# Fitting a nanobody to a polar site on a PIN-family toxin

A protein surface rich in charged and polar side chains is already well served by water. A binder that covers it has to replace the hydrogen bonds it displaces, respect the local charges and fit whatever nonpolar patches lie in between. That is the problem posed by our target, a putative PIN-family toxin component of a toxin-antitoxin system from Synechococcales.

The target sequence: MRRVRVFFDTNVLVSAFLARGLCADLLRLVLAEHTLVSSEVVISELREVLSRKGKLPIAQIHAIETFLRDQPIAPRPEQTLELGLIDADDEWVVASAVLIDADLFVTGDQGVLACVAPPIPIINPRGCWEQLRSPG

The starting nanobody (VHH): QVQLVESGGGLVQPGGSLRLSCAASGFTLEDYDLYWVRQAPGKGPEWLSHMDIFDGSTKYTDSVKGRFTISRDNAKNTLYLQMNSLKPDDTAVYYCVASDIDDGELVYWGQGTQVTVSS

All structures and outcomes here are computed, and none has been tested by experiment. Residues are numbered sequentially along each chain, not by an antibody scheme. Each mutant is built on and compared with the current lead, which at first is the starting design.

## The CDR2 and CDR3 contact surface

What happens with I53K/I101L? The modelled interface deteriorates sharply. In the lead, binder I53 in CDR2 grazes target K53, while I101 in CDR3 rests against target N11 and V12. The mutant has no reliable pose. A lysine next to a lysine may be repelled, and leucine branches differently from isoleucine, but the two effects cannot be separated.

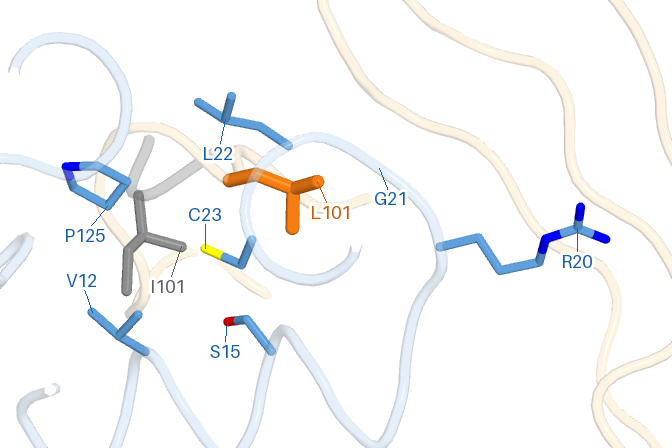
I101L near target V12, S15 and C23, with the old side chain gray, the new one orange and target residues blue. Throughout, dashed lines are the polar contacts of just the one model drawn; the description keeps to bonds found in a majority of the models.

How does D52R/S99R/D102E fare? It brings a large predicted loss. Binder D52 in CDR2 hydrogen-bonds to target N11. In CDR3, S99 lies against target Q110, and D102 hydrogen-bonds to target S15 and the backbone of C23. All three replacements are longer and could disturb these close contacts, though the model cannot place the mutant well enough to show it.

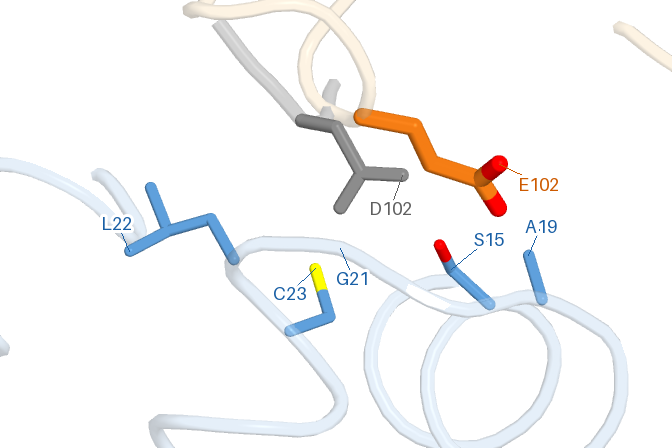
D102E laid onto the earlier design's pose, near target S15, L22 and C23.

What about H50K/G104Y/V107L? This combination is expected to hurt. Binder H50 in CDR2 hydrogen-bonds to target D109, while in CDR3, G104 skims target N124 and V107 sits against Q110. Lysine might seem a natural partner for an aspartate, but here it arrives with added bulk at two other positions, and the binding geometry becomes uncertain.

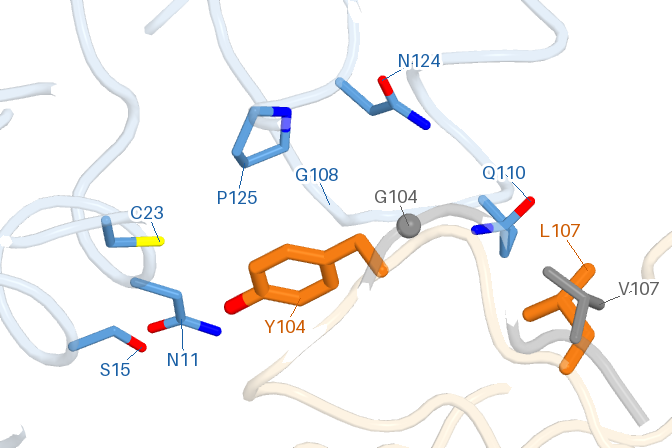
G104Y and V107L, shown with target Q110, N124 and P125.

What does I101F do alone? It is computed to be strongly unfavorable. The binder's isoleucine fits against N11 and V12 on a target helix, and with phenylalanine no convincing complex emerges. Both are hydrophobic, so the likely issue is shape: a broad, rigid ring may not fit where a branched aliphatic chain does.

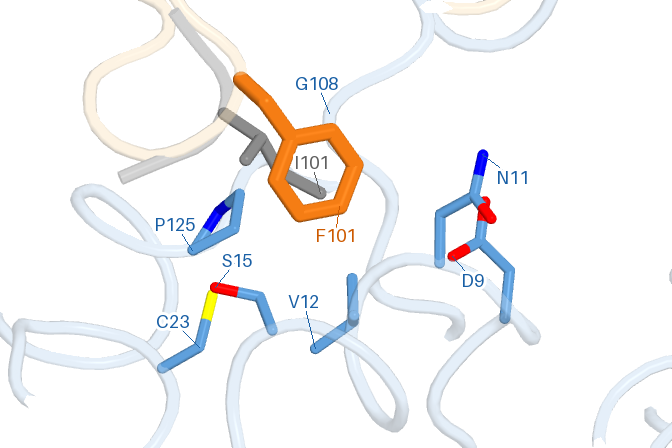
I101F among target N11, V12, S15 and C23.

## The CDR3 edge near target N124 and R126

Where does I53V/E105D leave the design? The modelled interface improves, and this mutant becomes the current lead. Binder V53 grazes target K53 much as isoleucine did. In CDR3, E105 sat near the like-charged target E130, whereas the shorter D105 lightly touches target N124 and R126. Relief of that repulsion is a plausible explanation, although neither substitution is tested alone.

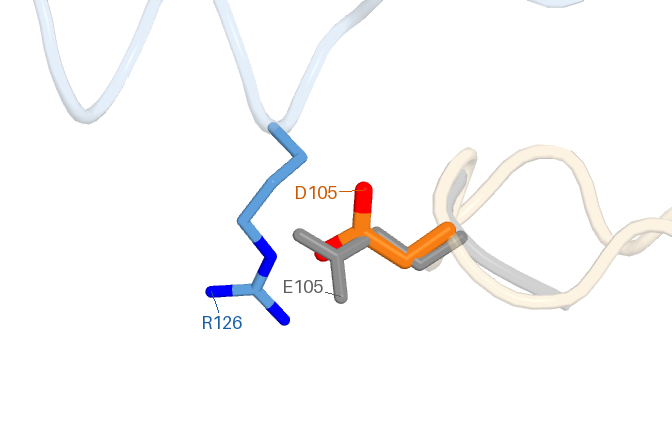
E105D beside target R126.

How does the new lead respond to F54L/D102N/G104N? The substitutions are predicted to impair binding severely. Binder F54 in CDR2 covers target N11, V14 and S15, and its backbone hydrogen-bonds to target K53. Binder D102 bonds to S15 and the C23 backbone and leans on L22, while G104 brushes N124 and R126. The mutant gives up a ring, a charge and a flexible glycine at once, and any of these could account for its poorly defined pose.

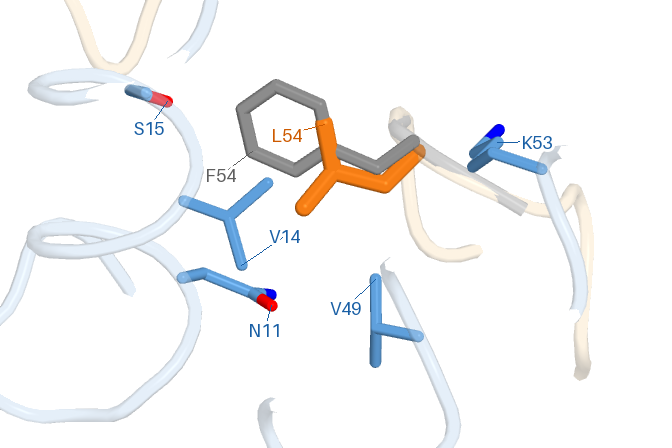
F54L with target N11, V14, S15 and K53.

What is the effect of D103N? The result is a predicted loss. Binder D103 in CDR3 makes only glancing contact with target R126, yet the asparagine version cannot be placed with confidence. Removing a negative charge near an arginine may cost some attraction in this lead, but so light a contact explains little.

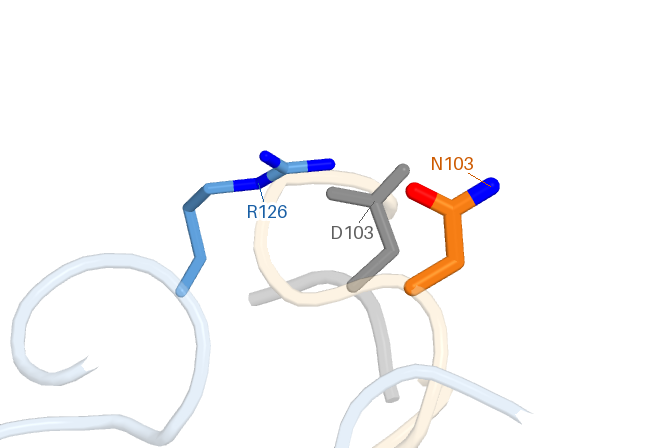
D103N near target R126.

And G104H? The modelled interface deteriorates markedly. The binder's glycine passes close to target N124 and R126, and histidine leaves the pose unresolved. Glycine takes little room and allows backbone angles that other residues resist. Either property may matter, which fits the predicted losses of the mutants carrying tyrosine or asparagine here.

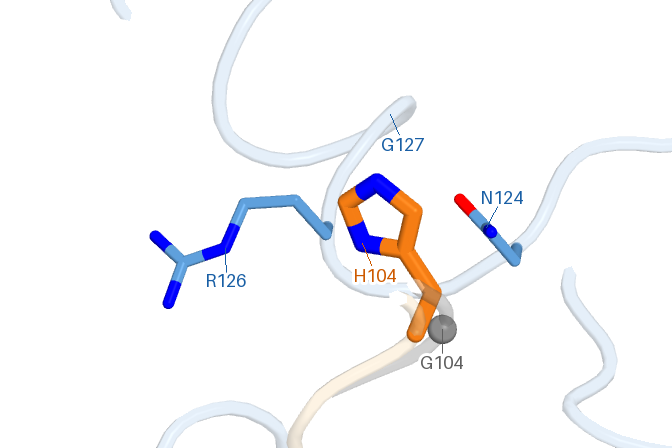
G104H alongside target N124, R126 and G127.

## Around target N11, S15 and Q110

What does D52R do by itself? The predicted interface quality is essentially unchanged, so the lead stays. Binder position 52 trades its hydrogen bond to target N11 for a salt bridge with target D90. Meanwhile, binder D55 stops lying against the target's own R52. The new attraction and the lost contacts seem to cancel.

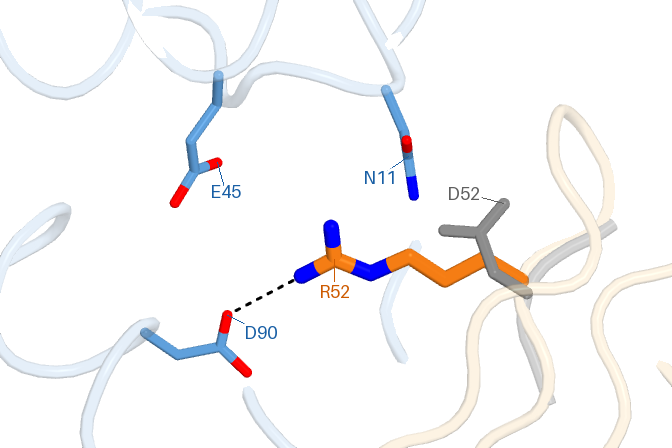
D52R with target N11, E45 and D90.

How does D102P play out? It is expected to hurt badly, and is not kept. In this lead, binder D102 hydrogen-bonds to target S15 and the C23 backbone while resting on L22. Proline's side chain cannot make those bonds, and its ring restricts the loop. With the surrounding residues as they are, that appears too costly, and the model finds no dependable pose.

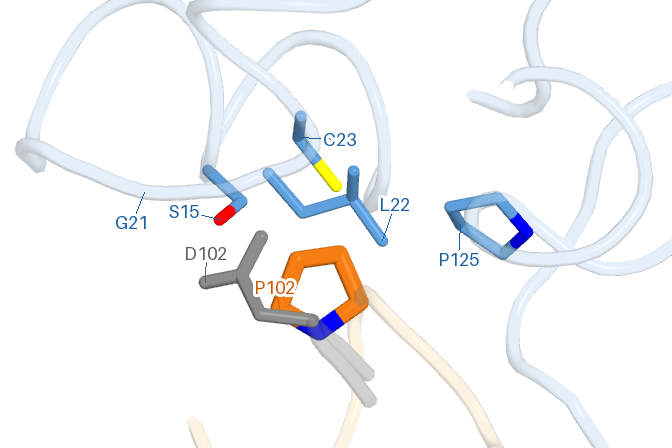
D102P laid onto the earlier design's pose, near target S15, L22 and C23.

What comes of H50V/S99Y/V107T? The trio is computed to be highly unfavorable. Valine cannot keep the hydrogen bond from binder H50 to target D109. Tyrosine puts a large ring where the small S99 meets target Q110, and threonine adds polarity where V107 just reaches that same glutamine. The mutant's placement is too uncertain to single out a cause.

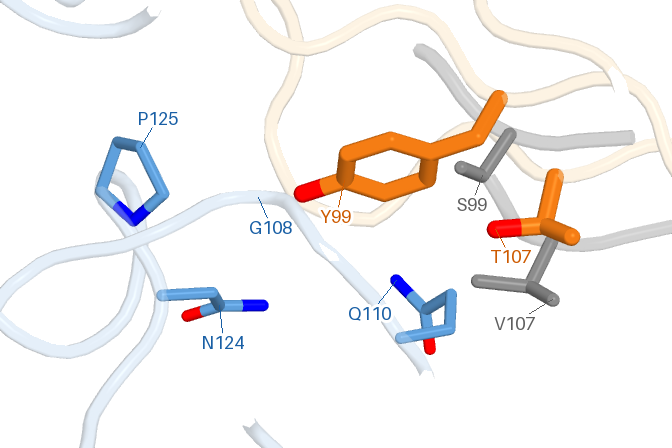
S99Y and V107T, shown with target G108, Q110 and N124.

## The target's aspartates and the neighboring helices

What happens when D52R/D55Q/D103N are made together? They give a predicted gain, and all three pass into the current lead. Binder R52 gives up the aspartate's bond to target N11 and forms salt bridges with target D90 and D109. Binder Q55, also in CDR2, loses the salt bridge D55 made with target R52 but keeps a backbone hydrogen bond to it. It also hydrogen-bonds to target N11 and rests on V49. Binder N103 moves from the fringe of target R126 onto L22.

The neighbors shift too. Binder H50 gains contact with target I86, F54 exchanges target S15 for V49, and D102 loses its bond to the C23 backbone. Alone, D52R is neutral and D103N is unfavorable in the predictions, so the benefit needs either D55Q or the combination. One reading is that glutamine takes over at N11 while arginine engages the acidic patch.

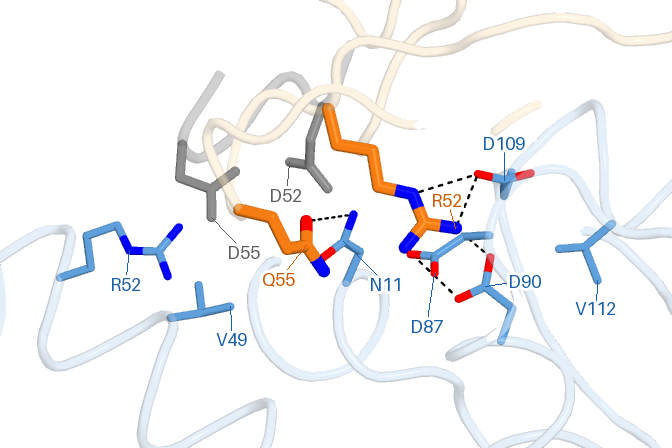
D55Q and D52R with target N11, V49, R52, D90 and D109.

How does this lead take F54E/K59R/V107A? The predicted loss is steep. Binder F54 lies across target N11, V14 and V49, K59 in CDR2 rests against target D87, and V107 against Q110. Glutamate brings charge to a partly nonpolar patch, arginine changes the shape of the basic group, and alanine shortens the reach toward Q110. These are possible causes only, since no trustworthy pose results.

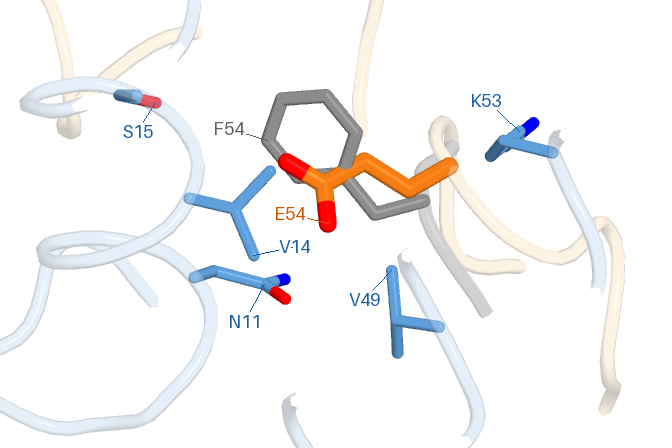
F54E laid onto the earlier design's pose, near target N11, V14 and V49.

What about R52S/Q55D/V107I? The modelled interface deteriorates greatly, leaving no clear binding mode. Serine cannot reproduce binder R52's salt bridges with target D90 and D109. Aspartate puts negative charge back where Q55 meets target N11 and V49, and isoleucine adds bulk against Q110. The result fits the idea that positions 52 and 55 work together, though V107I may contribute.

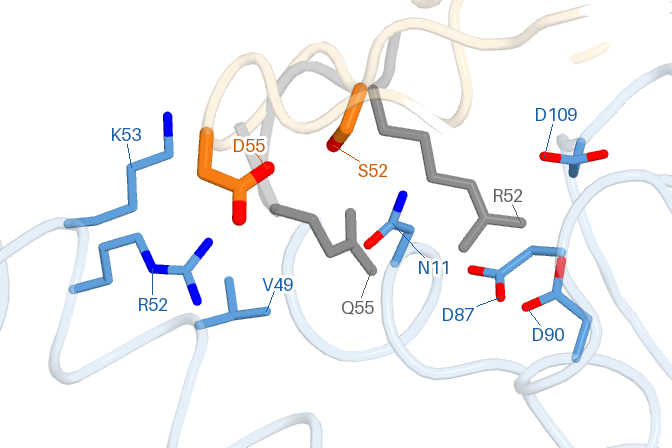
Q55D and R52S laid onto the earlier design's pose, with target N11, R52, D90 and D109.

What does D102P do on the present lead? It is predicted to improve binding greatly, and the mutant takes the lead. By now, binder D102 has lost its hydrogen bonds and only skirts target S15, C23 and their neighbors. Proline instead fits snugly against S15 and C23. Elsewhere, binder Y35 gains a hydrogen bond to target D109, binder R52 adds a salt bridge with D87, and D105 hydrogen-bonds to N124. Binder Q55 loses its backbone bond to target R52.

The same substitution was a large predicted loss before D52R/D55Q/D103N. The likely difference is that proline then displaced a well-bonded aspartate, whereas here it replaces a loosely held one and may also steady the loop.

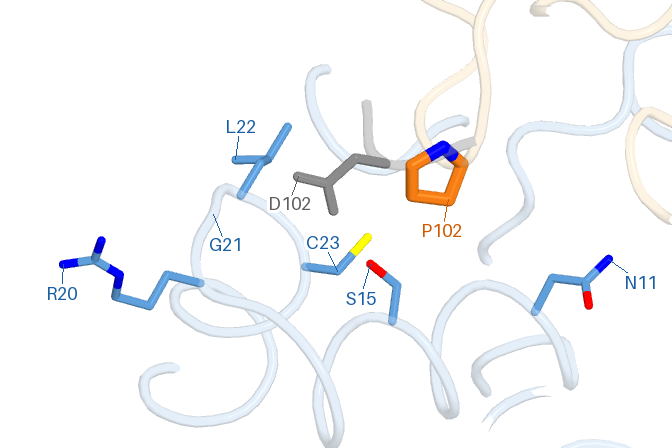
D102P with target S15, L22 and C23.

## What this target asks of a binder

The best design overall carries D52R/I53V/D55Q/D102P/D103N/E105D. Its modelled interface is confident and represents a large predicted gain over the start.

Its sequence: QVQLVESGGGLVQPGGSLRLSCAASGFTLEDYDLYWVRQAPGKGPEWLSHMRVFQGSTKYTDSVKGRFTISRDNAKNTLYLQMNSLKPDDTAVYYCVASDIPNGDLVYWGQGTQVTVSS

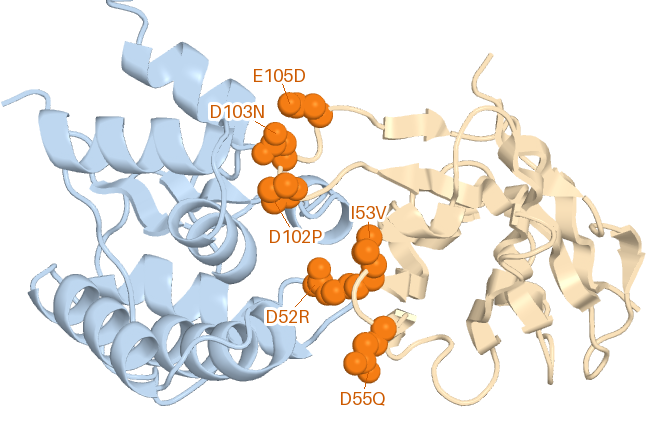
The whole final complex, with the target pale blue, the binder pale orange and side chains that differ from the start as orange spheres.

The predictions favor a long, positive side chain at binder position 52, where arginine reaches target D87, D90 and D109, in the company of neutral amides at 55 and 103. Binder K59 also lies against D87, and H50 against I86. Target Q110 is another focus, met by Y35 from CDR1, framework W47, and S99, the G104 backbone and V107 from CDR3. Those residues are all inherited from the start.

Along CDR3, the models favor proline at 102 against target S15 and C23, but only with the reworked 52, 55 and 103. Asparagine at 103 lies on target L22, and a short acid at 105 pairs with target N124 and R126.

The clearest things to avoid are phenylalanine at binder 101 and histidine in place of G104. The predictions also lean toward keeping the aromatic F54, the small S99, H50 and V107, although these were changed only in combinations. Above all, they favor judging each substitution in context, since the same one can be expected to hurt in one lead and help in the next.